Mutating a minibinder against Bacteroidota ferritin

The target is ferritin from Bacteroidota: MAKQKYTRLQTSLHPEIIDLLNQQVSKEAEASSIYLAMASWCEVNGFPRSAEFFYCHAVEERDHMMKIFRFLNENGARAFAPEVGKVQQDFKSLREVYEKTLEHEIEVTKSIFSIFQKARQEADYASENFLQWFVEEQLEEERLVHSILDMFQFMEGKDNPLALKLIDERIPLEDA

The starting binder is: SRELEREIAQGILDLRRLIQEYYEAYKRGSRAERREIEREAGEKVDRFPEWYYRQMRELARLNQ

In silico complex, binder last:
Amino acid sequence: MAKQKYTRLQTSLHPEIIDLLNQQVSKEAEASSIYLAMASWCEVNGFPRSAEFFYCHAVEERDHMMKIFRFLNENGARAFAPEVGKVQQDFKSLREVYEKTLEHEIEVTKSIFSIFQKARQEADYASENFLQWFVEEQLEEERLVHSILDMFQFMEGKDNPLALKLIDERIPLEDA
Amino acid sequence: SRELEREIAQGILDLRRLIQEYYEAYKRGSRAERREIEREAGEKVDRFPEWYYRQMRELARLNQ
């Protein structure tokens, strides 16, 4: 049986894209939680600039979640508040933290590309246009983490606490 | 182009060696000596990314 439609819930957005965007809301919320755990680990383990990097990025991922959430609600769809599961709390090294960050950012990028491709296939141009911002943002996020991992390549040989301190002191922070 | 690639790799190895040398002194240093080593090592480290990315841009130019 078809439900009675309300005018507010009539939309040009494709139903499958709405569903995928709701799933992306959850992924962005998870990313925020992941980075918050990394911030805590960095702080406890004596990497204060890295901790600040992850505090800031946890907020940025929350903002990404909000952007998708509002887009859905503002365009005749409904966003659902996400559940966030357990995230990794402990890491072997500062290098592993940034390696896991890149891995996660690539997973997010692939998710965004998958939704983008589906939006294009279904001629959901509003969603495709909306997602362009995320495509550009993910390129910047991946470049940023790659530049940090380059510093590990340049400086980290074997367990060298001085190298790690120098790397941490040079983590780029975006001032807002 | 292969010559430049070798130069880049050697630069990374040289930096790692330099940082390791600083670290050997760092382990034995007073708090003040450690701060000085951090400053000196930091100065060397701060110049390296600019040099590296310059070399990478030149490598890209040579490979076109």

All structures and effects on binding are computed, judged from how a model rates each predicted interface, and none is measured.

What does V45T do to the starting design, our initial template? The binder's Val45, in helix 2, rests against the target's Met155 and Arg170.

Result: The mutant is predicted to be damaging. Thr45 only grazes target Leu166 and Arg170, and new contacts elsewhere do not compensate. A polar hydroxyl probably suits the spot beside Met155 less well than a methyl.

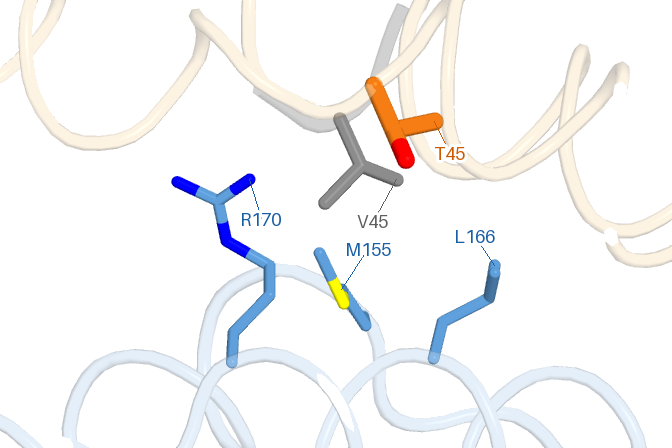
V45T near target Met155, Leu166 and Arg170, with the old side chain gray, the new one orange and target residues blue. In every panel, a dashed line is a polar contact in that particular model; the discussion ignores those that don't recur across predictions.

How does Y22F fare? Tyr22, in binder helix 1, just brushes the target's Leu162.

Result: The replacement is predicted to be tolerated, with no real change. Phe22 makes the same glancing contact, so the hydroxyl seems dispensable.

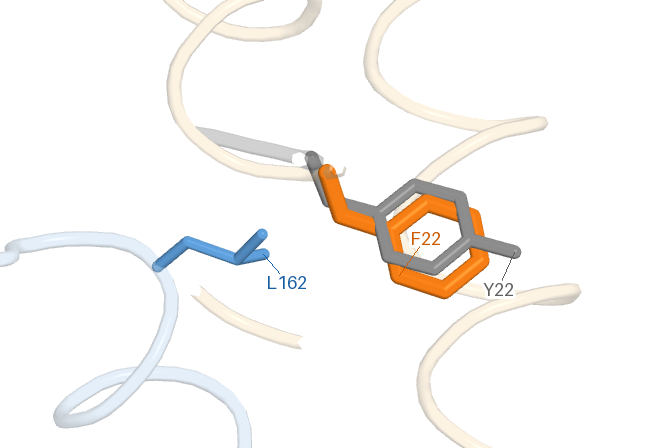
Y22F beside target Leu162.

What about Q20N+Y52V? Gln20 in helix 1 hydrogen-bonds to the target's loop residue Asn160, while Tyr52 in helix 2 lies against its Phe154.

Result: Together they are predicted to be damaging. Asn20 keeps the bond, but Val52 loses hold of the target, and binder Phe48 and Tyr53 lose contacts too. Reduced cover of Phe154 is a plausible cause, though neither replacement is tested alone.

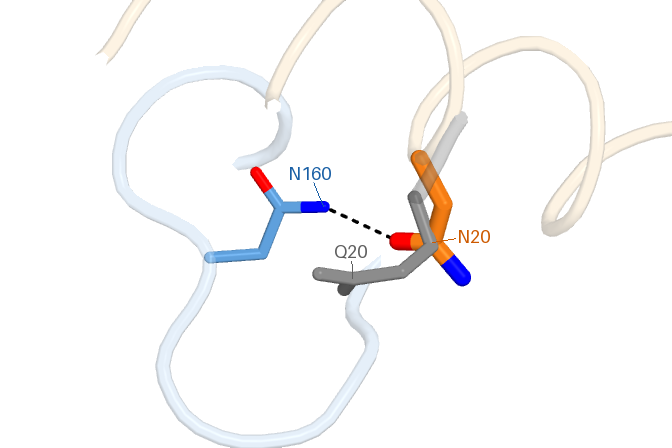
Q20N beside target Asn160.

What happens with Y23N? The binder's Tyr23 spreads over target Asn160, Pro161 and Leu162, where a loop enters a helix.

Result: The prediction is severely damaging, and the binder can no longer be placed reliably. A small amide probably cannot replace a broad ring against proline and leucine.

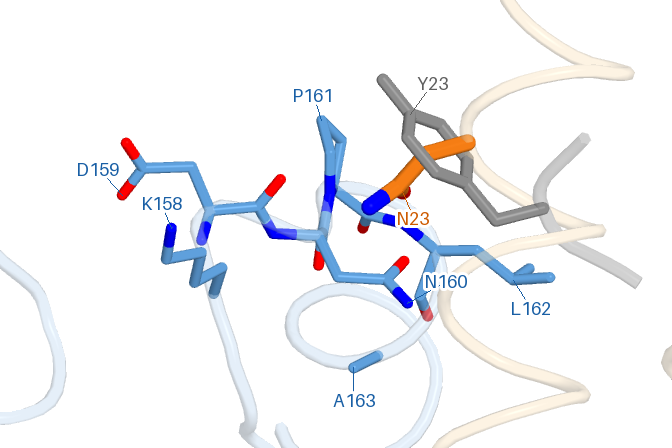
Y23N laid onto the template's pose, near target Asn160, Pro161 and Leu162.

And Y26R+F48L? Tyr26 in helix 1 leans on the target's Leu162, and Phe48 in helix 2 on its Phe154.

Result: This pair is predicted to be highly damaging, leaving the binding mode uncertain. Each replacement removes a ring from a hydrophobic contact, and either could be responsible.

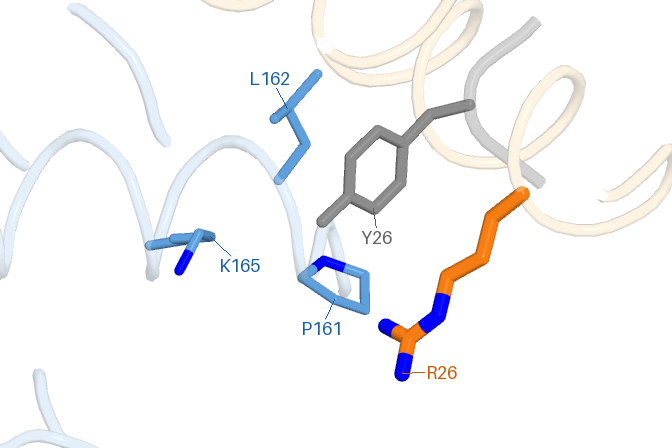
Y26R laid onto the template's pose, near target Pro161, Leu162 and Lys165.

What follows from G42S? The backbone of Gly42, in binder helix 2, hydrogen-bonds to the target's Arg170.

Result: Serine is predicted to be very damaging, and no dependable complex emerges. The helix may need to approach so closely that even a small side chain interferes.

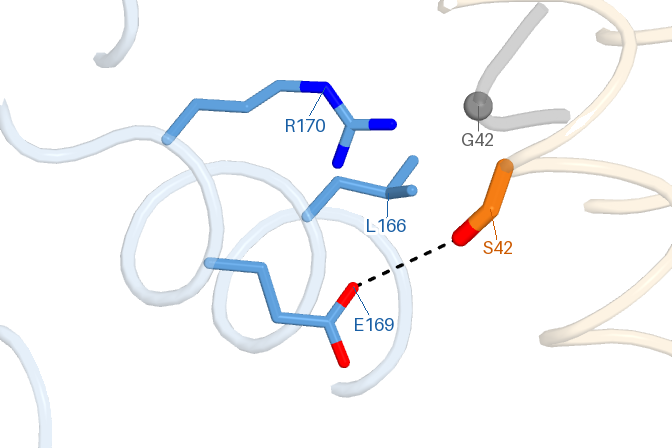
G42S near target Leu166, Glu169 and Arg170.

How does L15H fare? Leu15, in binder helix 1, sits against the target's Phe154.

Result: It is predicted to be strongly advantageous, and this mutant becomes the template. His15 touches the same residue. Its flat ring may meet the phenyl ring more favorably, but the contacts alone do not explain so large a gain.

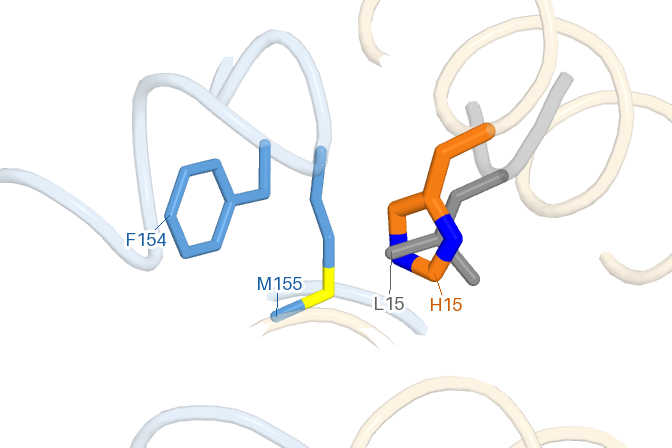
L15H near target Phe154 and Met155.

What does Y23W+P49I do? Tyr23 covers target Asn160, Pro161 and Leu162, and Pro49 in helix 2 touches target Phe154.

Result: The combination is predicted to be advantageous, and both replacements join His15 in the template. Trp23 keeps the same partners, Ile49 reaches target Met151 as well as Phe154, and binder Ile12 now meets target Gln153. Extra hydrophobic contact or a steadier helix without proline could help, but the credit cannot be divided.

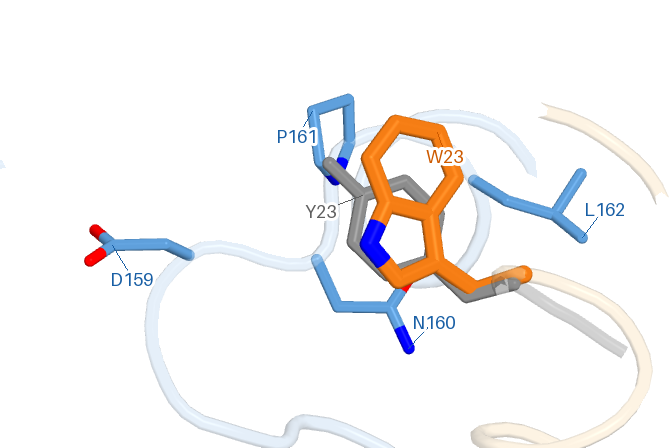
Y23W near target Asn160, Pro161 and Leu162.

What about F48Y? The binder's Phe48 is among the side chains surrounding target Phe154.

Result: The added hydroxyl is predicted to be damaging. Tyr48 still meets Phe154, and binder Arg16 gains a backbone hydrogen bond to it. The contacts show no clear cause, though a polar group may be costly in this hydrophobic cluster.

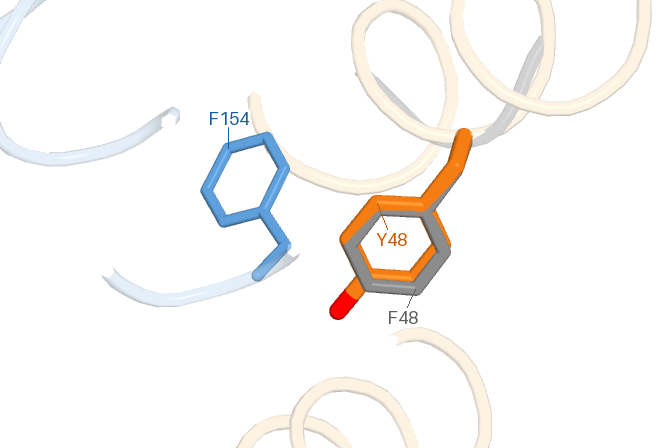
F48Y beside target Phe154.

What happens with G42W, at the binder glycine whose backbone bonds to target Arg170?

Result: A highly damaging effect is predicted. Trp42 keeps the bond and even lies against target Glu169 and Arg170, so lost contacts are not the explanation. Taken with serine, this suggests that the position favors having no side chain.

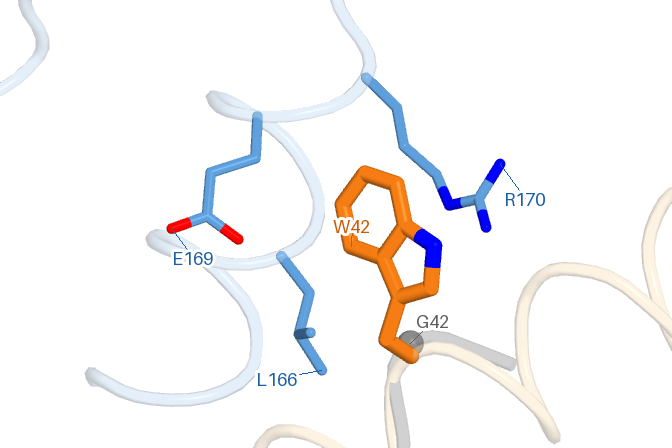
G42W near target Leu166, Glu169 and Arg170.

And R16L+Q20T, both in helix 1? Arg16 hydrogen-bonds to the backbone of target Gln153 and Glu156 and lies along Phe154 and Met155. Gln20 now only skims target Gly157 and Asn160.

Result: The mutant is predicted to be severely damaging. Leu16 keeps the hydrophobic contacts without the hydrogen bonds, Thr20 hardly reaches Asn160, and binder Ile12 and Val45 lose contacts. Losing arginine's grip on the backbone is the likelier cause, though it is not isolated.

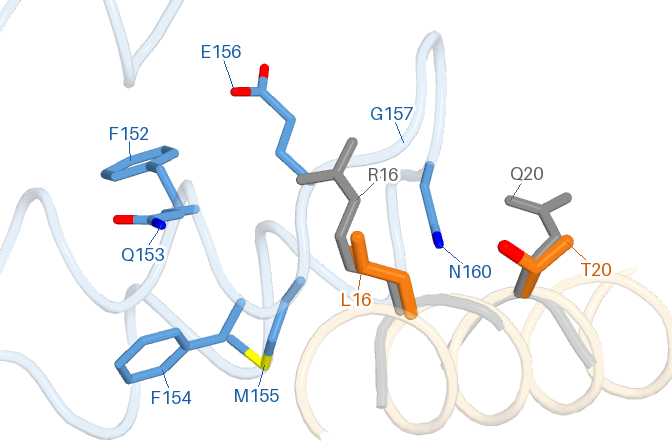
R16L+Q20T near target Gln153, Phe154, Met155, Glu156, Gly157 and Asn160.

How does V45I fare? The binder's Val45 still nestles against target Met155 and Arg170.

Result: Isoleucine is predicted to be damaging. It keeps Met155 but trades Arg170 for Leu166. As threonine also loosens the Arg170 contact, the site appears to want both valine's size and its nonpolar character.

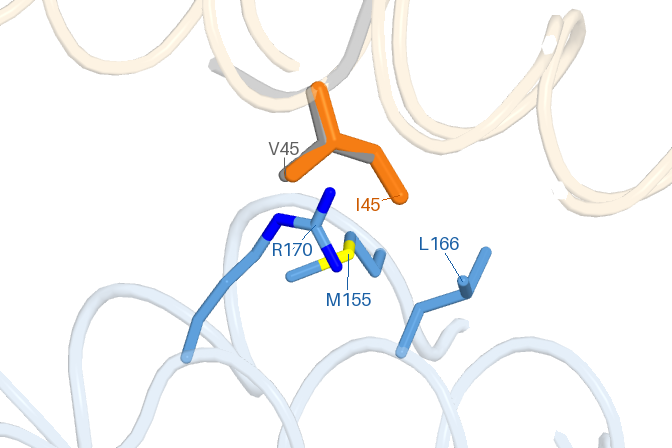
V45I near target Met155, Leu166 and Arg170.

What does Y53T do? Tyr53, in binder helix 2, hydrogen-bonds to Asp150 on a target helix.

Result: The replacement is predicted to be damaging. Thr53 makes no lasting contact, presumably because its hydroxyl cannot reach as far.

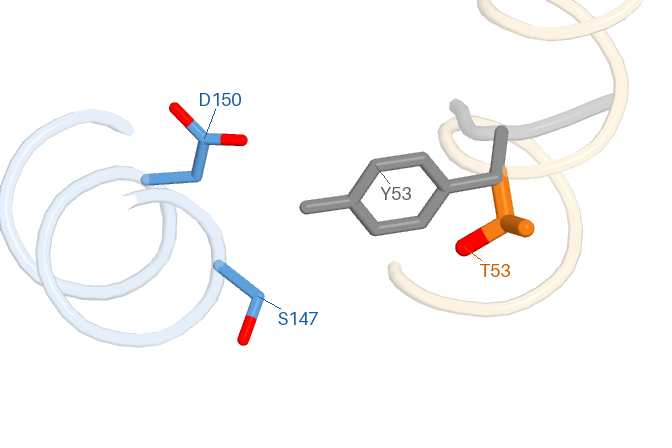
Y53T near target Ser147 and Asp150.

What about Q20R+Y53S? Gln20 lightly touches target Gly157 and Asn160, and Tyr53 bonds to target Asp150.

Result: Here the prediction is damaging. Arg20 finds a hydrogen bond to the backbone of target Lys158, but Ser53 falls out of contact. The threonine mutant suggests that losing the Asp150 bond could be enough to account for this.

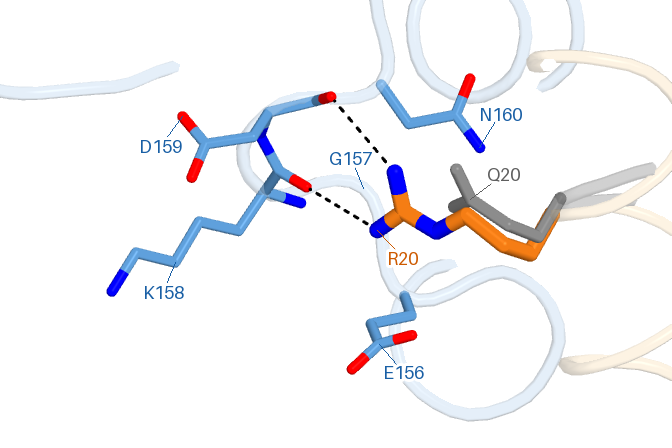
Q20R near target Gly157, Lys158 and Asn160.

What follows from E43I+Y52D, both in helix 2? Glu43 grazes the target's Arg170, and Tyr52 rests on its Phe154.

Result: The two are predicted to be damaging together. Ile43 has no stable partner. Asp52 still touches Phe154 but brings a negative charge close to target Asp150, and binder Tyr53 loses its bond there. Repulsion probably contributes.

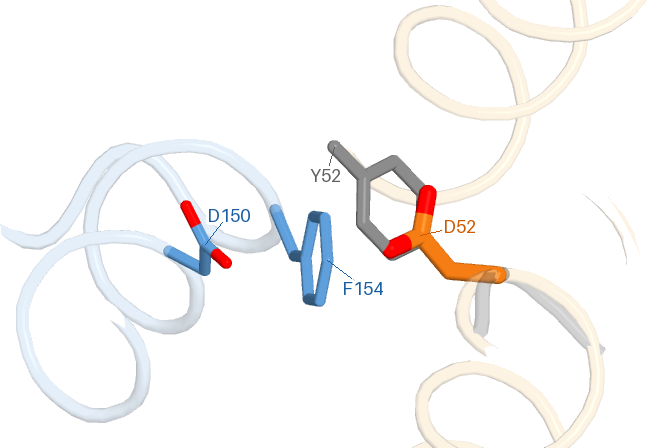
Y52D near target Asp150 and Phe154.

How does R16F+A41M fare? Arg16 holds the target stretch from Gln153 to Glu156, while Ala41 in helix 2 just reaches target Leu166.

Result: It is predicted to be very damaging, with no trustworthy placement of the binder. Phenylalanine cannot supply arginine's side-chain hydrogen bonds, and methionine may crowd the interface as well.

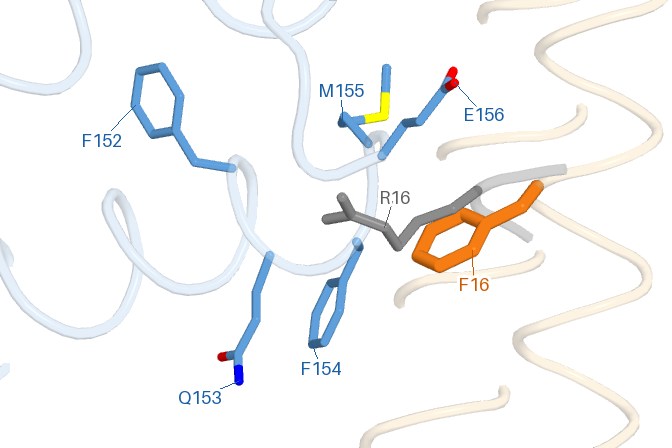
R16F near target Gln153, Phe154, Met155 and Glu156.

And I19M+K44R? Ile19 in helix 1 fits against target Met155 and Ala163, whereas Lys44 in helix 2 has no regular contact.

Result: A damaging effect is predicted. Met19 gives up those hydrophobic contacts for a backbone hydrogen bond to target Asn160, and Arg44 stays unengaged. The lost packing at position 19 is the more likely reason.

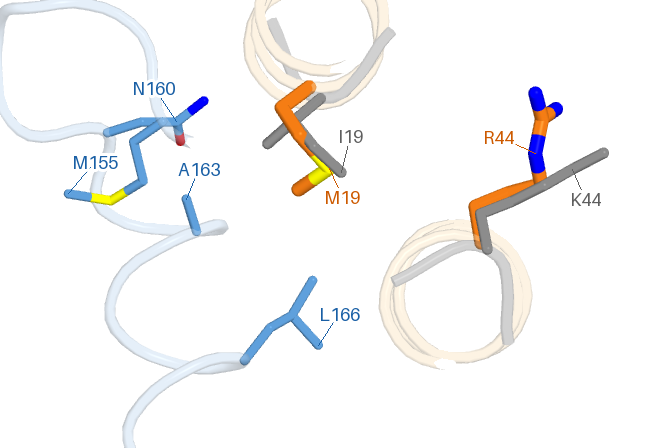
I19M+K44R with target Met155, Asn160, Ala163 and Leu166.

What happens with L13E+W23Y, both in helix 1? Leu13 does not engage the target, and Trp23 covers its Asn160, Pro161 and Leu162.

Result: The mutant is predicted to be tolerated, about level with the template, which is kept. Glu13 remains out of contact, while Tyr23 covers the same patch and bonds to the backbone of target Asp159. Either ring seems to serve, hinting that P49I mattered more in the earlier pair.

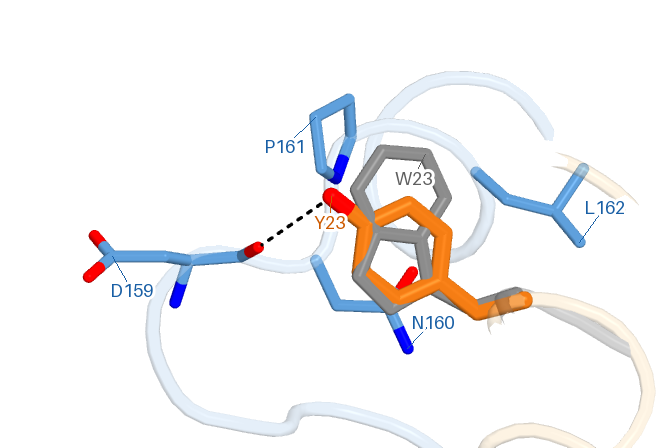
W23Y near target Asp159, Asn160, Pro161 and Leu162.

What does R16W+Y52I do? Arg16 bonds to the backbone of target Gln153 and Glu156, and Tyr52 flanks target Phe154.

Result: This pair is predicted to be severely damaging. Trp16 bonds to the backbone of Phe154 instead and touches Met155 and Gly157, while Ile52 still reaches Phe154. Binder Ile12, His15 and Ile19 all lose contacts, suggesting that helix 1 shifts despite gains along helix 2. Every mutant lacking Arg16 fares badly, although each carries another replacement.

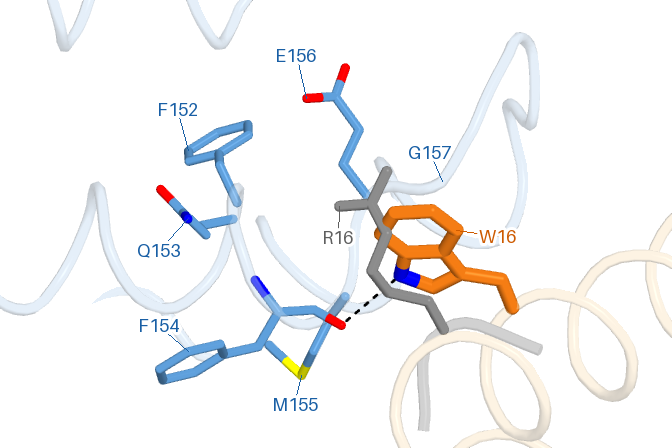
R16W near target Gln153, Phe154, Met155, Glu156 and Gly157.

The best design carries L15H+Y23W+P49I and is predicted to be strongly advantageous over the start, with a confidently modelled interface: SRELEREIAQGILDHRRLIQEYWEAYKRGSRAERREIEREAGEKVDRFIEWYYRQMRELARLNQ

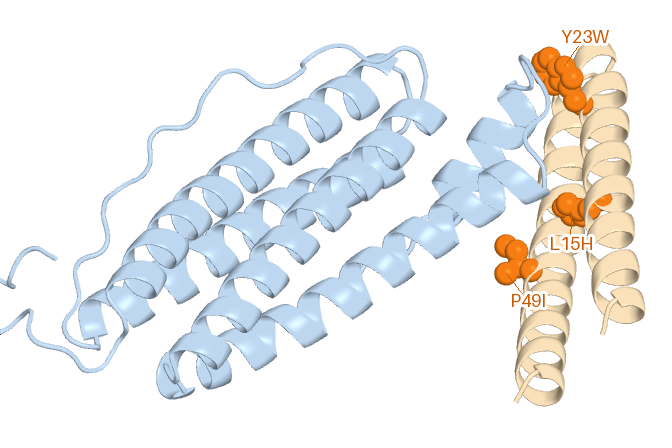
The whole final complex, with the target pale blue, the binder pale orange and side chains that differ from the start as orange spheres.

What does this target want from a binder? The predictions favor enclosing its Phe154 with binder Ile12, His15, Phe48, Ile49 and Tyr52, with histidine at 15 giving the clearest gain. They favor Ile19 and Val45 against target Met155, a large ring at 23 over target Asn160 to Leu162, and probably Tyr26 beside Leu162. The favored polar contacts are binder Arg16 to the backbone of Gln153 and Glu156, Tyr53 to Asp150, and the Gly42 backbone to Arg170. Binder Asp46 also forms a salt bridge with Arg170, though it is never varied.

The predictions disfavor a side chain at 42, short residues at 23 or 53, a hydroxyl at 45 or 48, and extra bulk at 45. From paired replacements, they also argue against losing Arg16 or placing a negative charge near target Asp150. Peripheral binder positions 13 and 22 appear more forgiving.